Interviewer: The site has a phenylalanine on one of its strands, with threonines, small hydrophobic residues and a lysine nearby. It belongs to an RHS repeat protein from Achromobacter, possibly a single domain.

The target sequence is MSPEVSSTNGAGDTTHFRYDLGGNVTGVRTSTELRTAYDARGNKTFEADGNGNVSTWAYDYFGRLVAHIDIGGAKYFYPYDNARHLLTQTNTRGRNMNYSYDAAGQVTRIYDAAIGQITDYSYDHAGNKVRERTTQGGGHYENNIMA

The starting minibinder, 79 residues long, is MSEFEITGTPVTLAEAQALFFAEDSPPASGLLRFRDPDGRTRLGSILSLLDDEEADDPDVATVLVDADGEYFVAIIRRR

In silico complex, binder last:
């Protein structure tokens, strides 16, 4: 029942921290033989390739990926709002996507900050997409979806 | 009876993003139970280690944590 936290430094050394239910660290160890680990909810959180390279995954309570560091060291970040809608997708490979939503949870804007592109969406009362407008670099084009 | 608990210090989303993408934020994983400043017990997912100047102690890990879309920095110490 003791939870365990692991970390890997730039040399590929993995350190494991075990702690008790009161939050005190009860053990620290290092290991490169740990190949795969899962959280108490069953999600894969750690994987090592045996050469000191590791990947990590973090999930929210609903099992959605909120952060990832891949085997090559690239980082991915997926924060959600209080209504549990994805706010952004950012990573070290240049992705920078930003999302806005209406009160019904439907996406109303996608902003691709990497290329300066904004796409806006409108919906009818039944939730059907009826308009899509993309703007980039001062120019734009528009697609009106006919009902 | 526990004499120590892990406490989390809240940070903003912008601060959490900057910390997560810092060059010296190594991979780390796991669930962490901690107390927020209001005294509530939280369960969060560790996003990474944080490299701070006091983190050279092998018995200490500083971590960035996501608890239901709220972000915290927590220090995990060996007793």
């Amino acid at each position: 029942m003791s939870p365990e936290v692991s970390s890997t430094n730039g040399a590929g050394d993995t350190t494991h921290f075990r702690y008790d239910l009161g939050g005190n660290v009860t053990g620290v160890r290092t290991s490169t033989e740990l190949r795969t680990a899962y959280d108490a909810r069953g999600n894969k959180t750690f994987e090592a390739d045996g050469n000191g390279n590791v990947s990590t995954w973090a999930y929210d309570y609903f099992g959605r990926l909120v952060a990832h560091i891949d085997i090559g060291g690239a980082k991915y970040f997926y924060p959600y709002d209080n209504a549990r809608h994805l706010l952004t997708q950012t990573n070290t490979r240049g992705r920078n996507m930003n999302y806005s939503y209406d009160a019904a949870g439907q996406v109303t804007r996608i902003y691709d900050a990497a290329i300066g592109q904004i796409t806006d969406y409108s919906y009818d009362h039944a939730g059907n997409k009826v308009r899509e407008r993309t703007t980039q670099g001062g120019g734009h084009y528009e697609n009106n979806i006919m009902a | 009876m526990s004499e120590f608990e892990i406490t989390g210090t809240p940070v903003t989303l912008a601060e959490a993003q900057a910390l997560f993408f810092a060059e010296d934020s190594p991979p780390a994983s796991g669930l962490l139970r901690f107390r927020d400043p209001d005294g509530r017990t939280r369960l969060g997912s560790i996003l990474s280690l944080l490299d701070d100047e006091e983190a050279d102690d092998p018995d200490v890990a500083t971590v960035l944590v996501d608890a239901d879309g709220e972000y915290f920095v927590a220090i995990i110490r060996r007793r």

What is our evidence?

Designer: Every structure and outcome here is computed, and no affinity is measured. Each round changes the binder and compares it with the current lead, initially the starting design.

Interviewer: Give me a call on F4K with A28P: keep, cut, or indifferent?

Designer: Cut; predicted binding worsens sharply. Both are loop residues, F4 grazing target G22 and N24, and A28 grazing target S6 and T56. The variant has no reliable placement, which such light contacts don't explain.

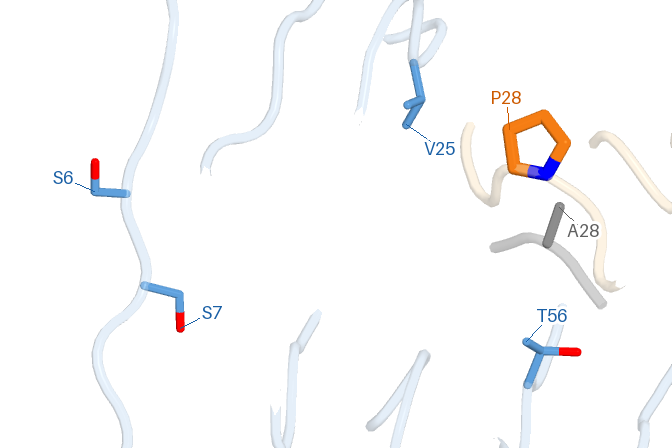
A28P near target S6, S7, V25 and T56, with the old side chain gray, the new one orange and target residues blue. Throughout, dashed lines are the polar contacts of just the one model drawn; the description keeps to bonds found in a majority of the models.

Interviewer: What's the binding verdict on E5R with I6L?

Designer: Indifferent: no real predicted change, so the lead stays. Loop position 5 brushes target G22 with either charge, and leucine rests against target G23 just as isoleucine does from the first strand.

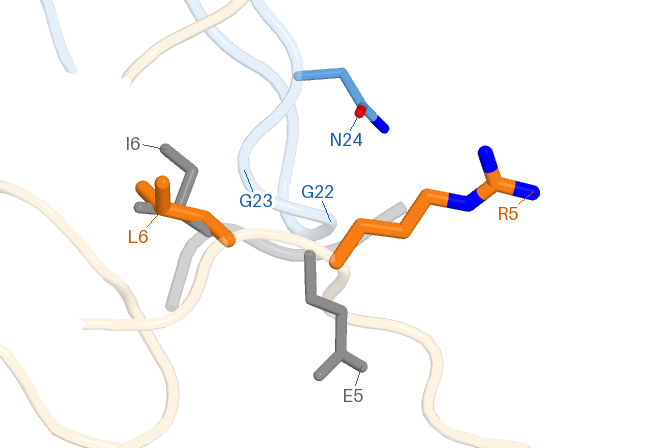
E5R and I6L beside target G22, G23 and N24.

Interviewer: What happens to binding with F20N and L47I?

Designer: It likely falls steeply, and no dependable pose emerges. In the lead, helix residue F20 lies against target A67, I69, K75 and F77, and its backbone hydrogen-bonds to that lysine. Small, polar asparagine probably cannot cover this greasy patch, though strand residue L47, touching target A67, changes too.

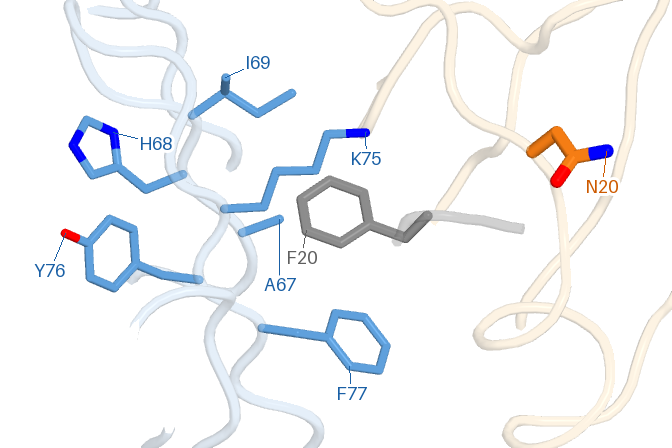
F20N overlaid on the earlier pose, among target A67, I69, K75 and F77.

Interviewer: Keep or cut F21A, A28Y and S29F?

Designer: Cut; modelled binding is far weaker, without a convincing pose. The helix's F21 spans target K75, F77 and T90 through T92, a reach alanine lacks. Two rings also enter the loop where S29 meets target T45 and T56. Lost packing and crowding are both plausible.

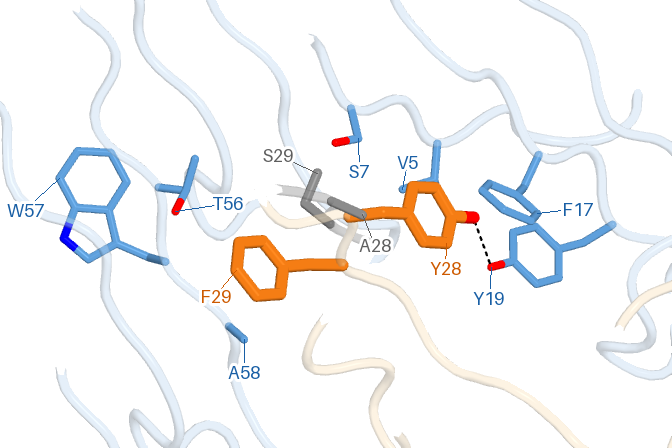
S29F and A28Y near target T56, W57 and A58.

Interviewer: Your verdict on L13I with D66N?

Designer: Favorable: stronger predicted binding, making this the current lead. Helix position 13 still contacts target F77 and P79, and strand position 66, now uncharged, still skims target V66. Binder L47 gains target A58 and F77, while P27 loses target I69. The fit may be subtly better, but neither change can claim that alone.

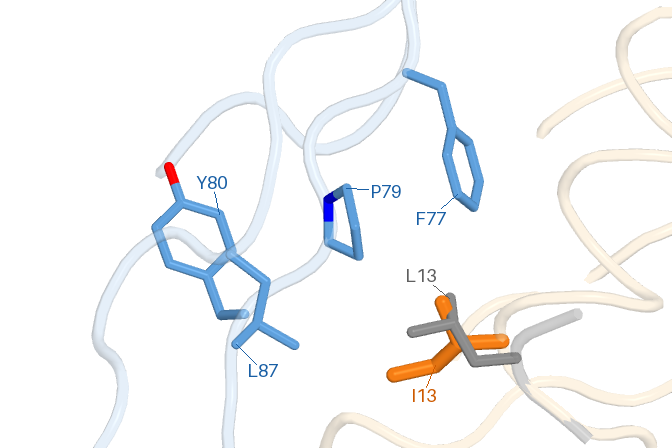
L13I beside target F77, P79, Y80 and L87.

Interviewer: How does binding respond to F20N with L31P?

Designer: It likely drops a long way, with no trustworthy pose. F20's hydrophobic packing is again at stake, and proline may distort the strand where L31 meets target D39. Two losses with F20N implicate the ring, though neither isolates it.

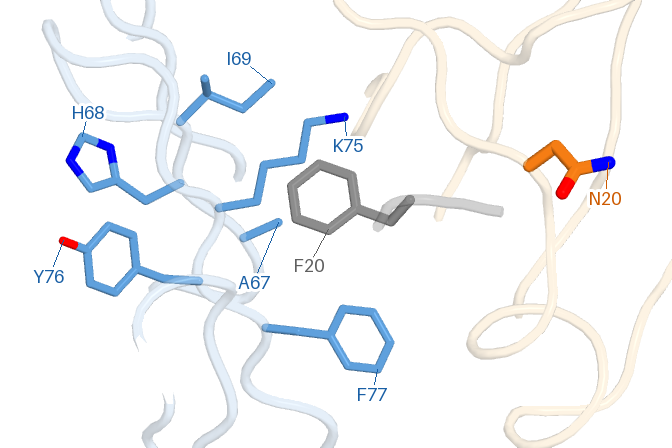
F20N overlaid on the earlier pose, facing target A67, I69, K75 and F77.

Interviewer: Your call on P26R with G30D?

Designer: Keep; predicted binding improves, and both join the lead. These loop positions make only glancing contacts: 26 with target I69 throughout, and 30 with target R18 in place of E4. The binder shifts, so Q17 hydrogen-bonds to target T90 and S29 to the target T45 backbone. P27 regains target I69, while L47 leaves target F77. The benefit is probably indirect.

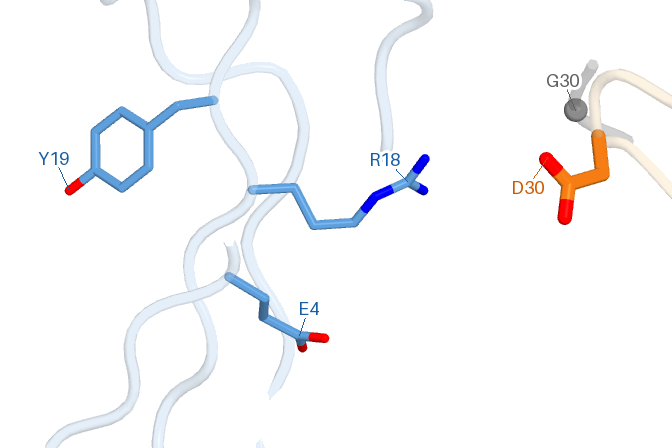
G30D near target E4, R18 and Y19.

Interviewer: What's the verdict on F21Y with A28L?

Designer: Unfavorable: much weaker predicted binding. Tyrosine keeps most of F21's packing and adds hydrogen bonds to target T90 and the F77 backbone, while L28 reaches target H16. But the pose moves, and the Q17 and S29 bonds just gained disappear. New hydrogen bonds may not repay the ones they displace.

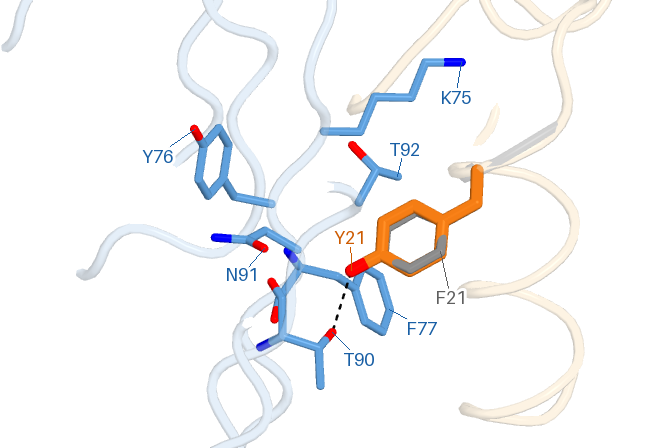
F21Y among target K75, F77, T90, N91 and T92, with the old binder overlaid on the new pose.

Interviewer: What happens with A16S, A22L and E23K?

Designer: Binding likely declines heavily, and the placement becomes uncertain. Helix residue A16 touches target F77, which may suit a methyl better than a hydroxyl. In the following loop, A22's backbone bonds to target K75 and E23 grazes it. Added bulk, or a lysine facing a lysine, could also hurt.

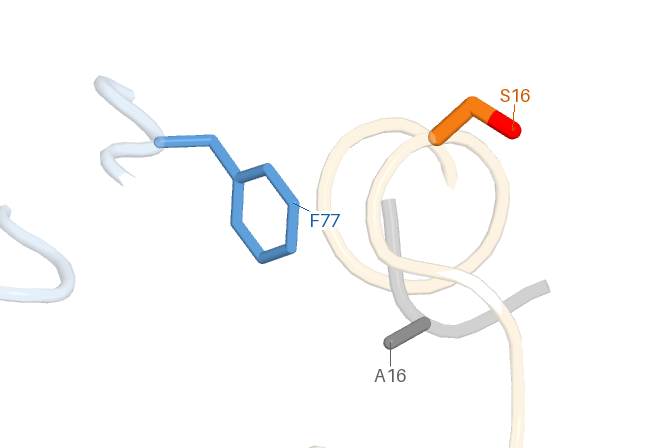
A16S overlaid on the earlier pose, next to target F77.

Interviewer: Keep or cut Q17V with A22Q?

Designer: Cut; expected binding is far worse, with no credible pose. On the helix, Q17 lies against target F77 and hydrogen-bonds to target T90, a bond valine's side chain cannot make. Enlarging A22 might also disturb its backbone bond to target K75.

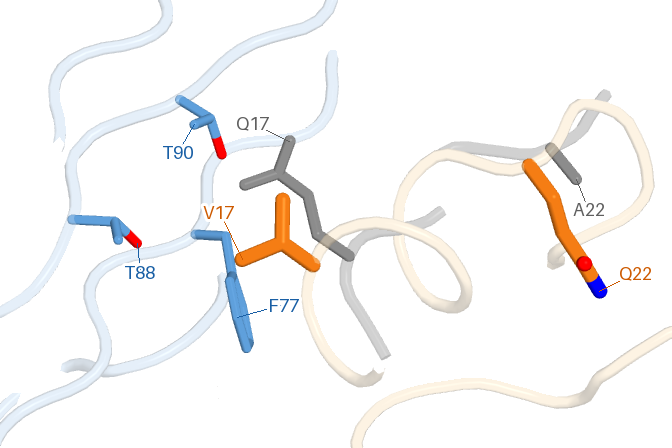
Q17V and A22Q, with target F77, T88 and T90.

Interviewer: And the verdict on I13P with Q17M?

Designer: Unfavorable: a large predicted loss, and no settled pose. Proline may disrupt the helix where I13 meets target F77 and P79. Methionine has roughly glutamine's length but lacks its amide for bonding to target T90.

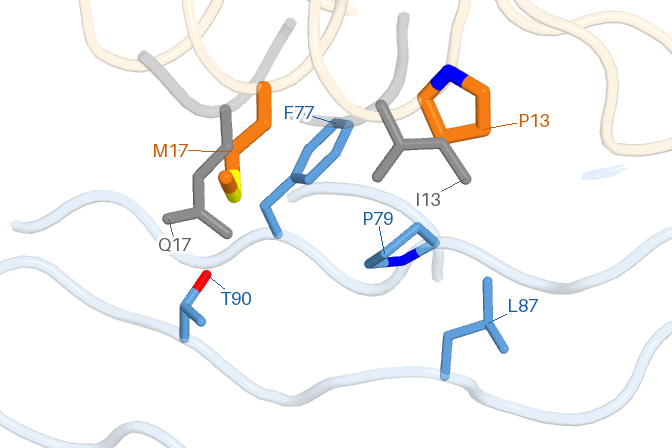
Q17M and I13P near target F77, P79, L87 and T90.

Interviewer: Where does binding go with S25Y and I46M?

Designer: Likely far down. Loop residue S25 bonds through its backbone to target K75, whereas tyrosine merely brushes target I69. Strand position 46 still grazes target A58, adding Y19. As the binder moves, E23 replaces A22 in bonding to target K75, and P27 trades target I69 for T56. The loop may have little room for a ring.

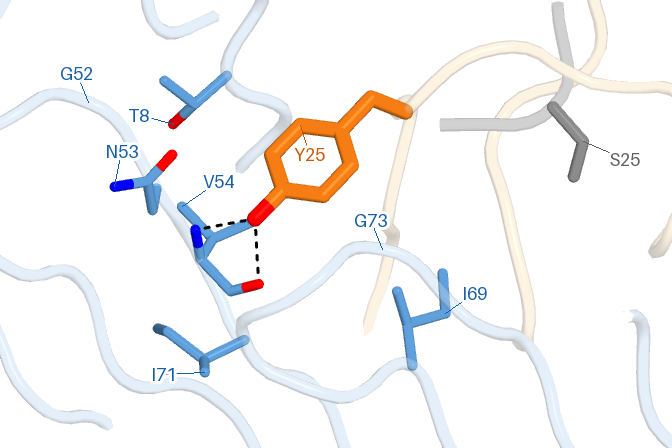
S25Y near target V54, I69 and G73, with the old binder overlaid on the new pose.

Interviewer: Give me a call on A16V with S48W.

Designer: Cut; predicted binding worsens greatly. Valine still touches target F77, and strand position 48 goes from skimming target I69 to pressing on target A67. Yet the pose shifts, costing S25 and S29 their hydrogen bonds and P27 its contact with target V54. Extra bulk may wedge the binder out of position.

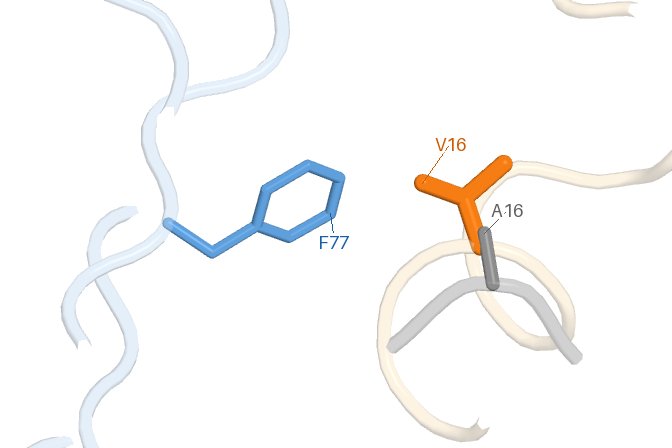
A16V beside target F77.

Interviewer: What's the verdict on Q17S, S25V and A28S?

Designer: Unfavorable: far weaker in the model. S17 keeps target F77 but seems too short to bond to target T90. V25 contacts target K75 without the backbone bond, and S28 only grazes target F46 and T56. The shifted binder gains a salt bridge from D68 to target R41, but S29 loses target T45 and P27 loses target I69.

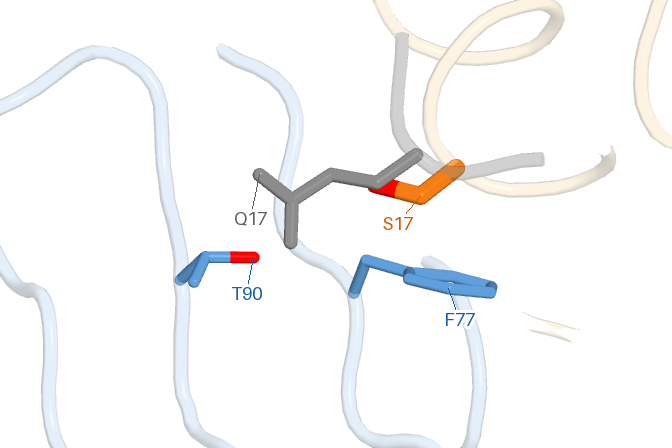
Q17S beside target F77 and T90.

Interviewer: What happens with A61R, G69S and Y71F?

Designer: Binding likely goes up, and this becomes the current lead. Strand position 61 has no lasting target contact either way. Loop position 69, previously unengaged, now hydrogen-bonds to the target D81 backbone. Without its hydroxyl, the strand's ring at 71 keeps target F77 and P79 and adds V66, although S29 loses some packing on target T45. Both new contacts plausibly help.

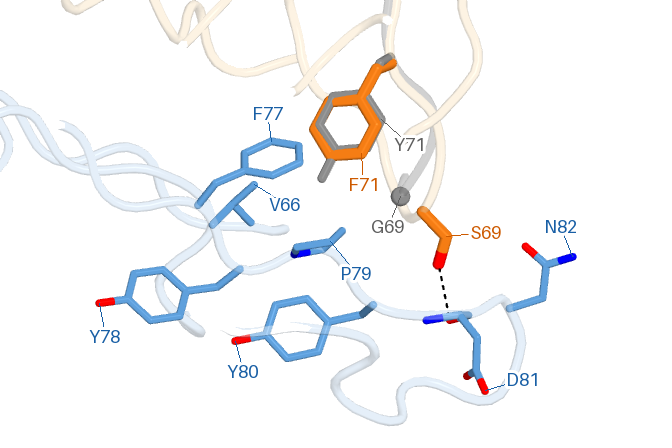
Y71F and G69S near target V66, F77, P79 and D81.

Interviewer: Keep or cut F71Y with I75T?

Designer: Cut; predicted binding worsens. Tyrosine gives up target V66, and the shifted binder loses the A22 and S25 bonds to target K75, though E23 gains one. That suggests this hydrophobic spot prefers phenylalanine. However, strand position 75, off the interface in both designs, could affect the fold.

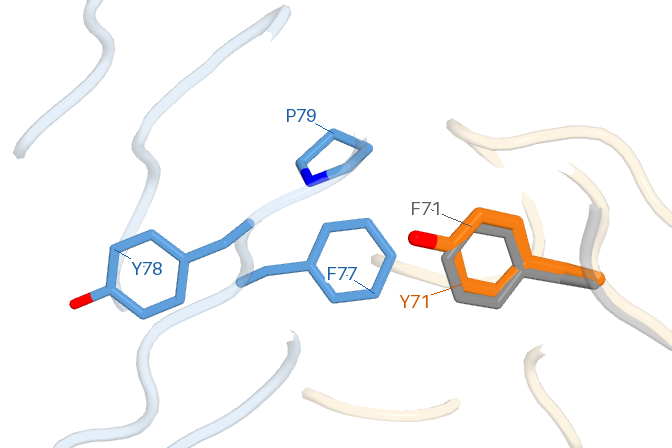
F71Y beside target F77, Y78 and P79, with the old binder overlaid on the new pose.

Interviewer: Which design comes out best?

Designer: The one carrying L13I, D66N, P26R, G30D, A61R, G69S and Y71F. It is predicted to bind far better than the start, with a confidently modelled interface.

Its sequence is MSEFEITGTPVTIAEAQALFFAEDSRPASDLLRFRDPDGRTRLGSILSLLDDEEADDPDVRTVLVNADSEFFVAIIRRR

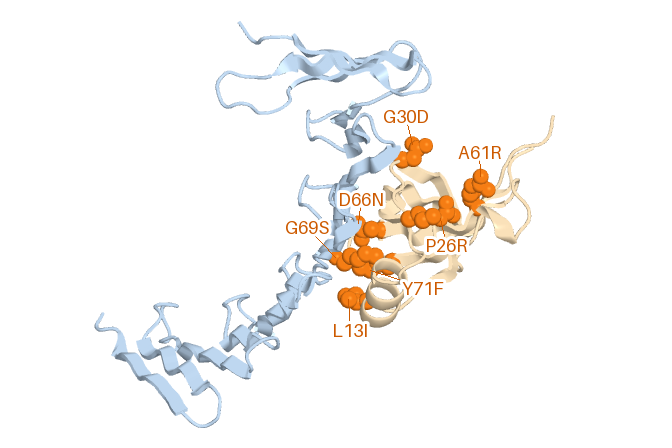
The final complex, with the target pale blue, the binder pale orange and side chains that differ from the start as orange spheres.

Interviewer: So what does this target want?

Designer: The predictions favor hydrophobic cover around target F77: phenylalanines at binder positions 20, 21 and 71, with I13 on target P79 and L47 on target A58 and A67. Around that, they favor glutamine at 17 for target T90, and serines at 29, 45 and 69 for the backbone of target T45, Y59 and D81. A compact loop lets A22 and S25 bond to target K75 while P27 rests on target V54 and I69.

With the caution that changes always come in groups, the predictions argue against shrinking the rings at 20 and 21, adding hydroxyls at 21 or 71, replacing Q17, putting proline in the helix or a strand, and adding bulk at 16, 22, 25, 28 or 48.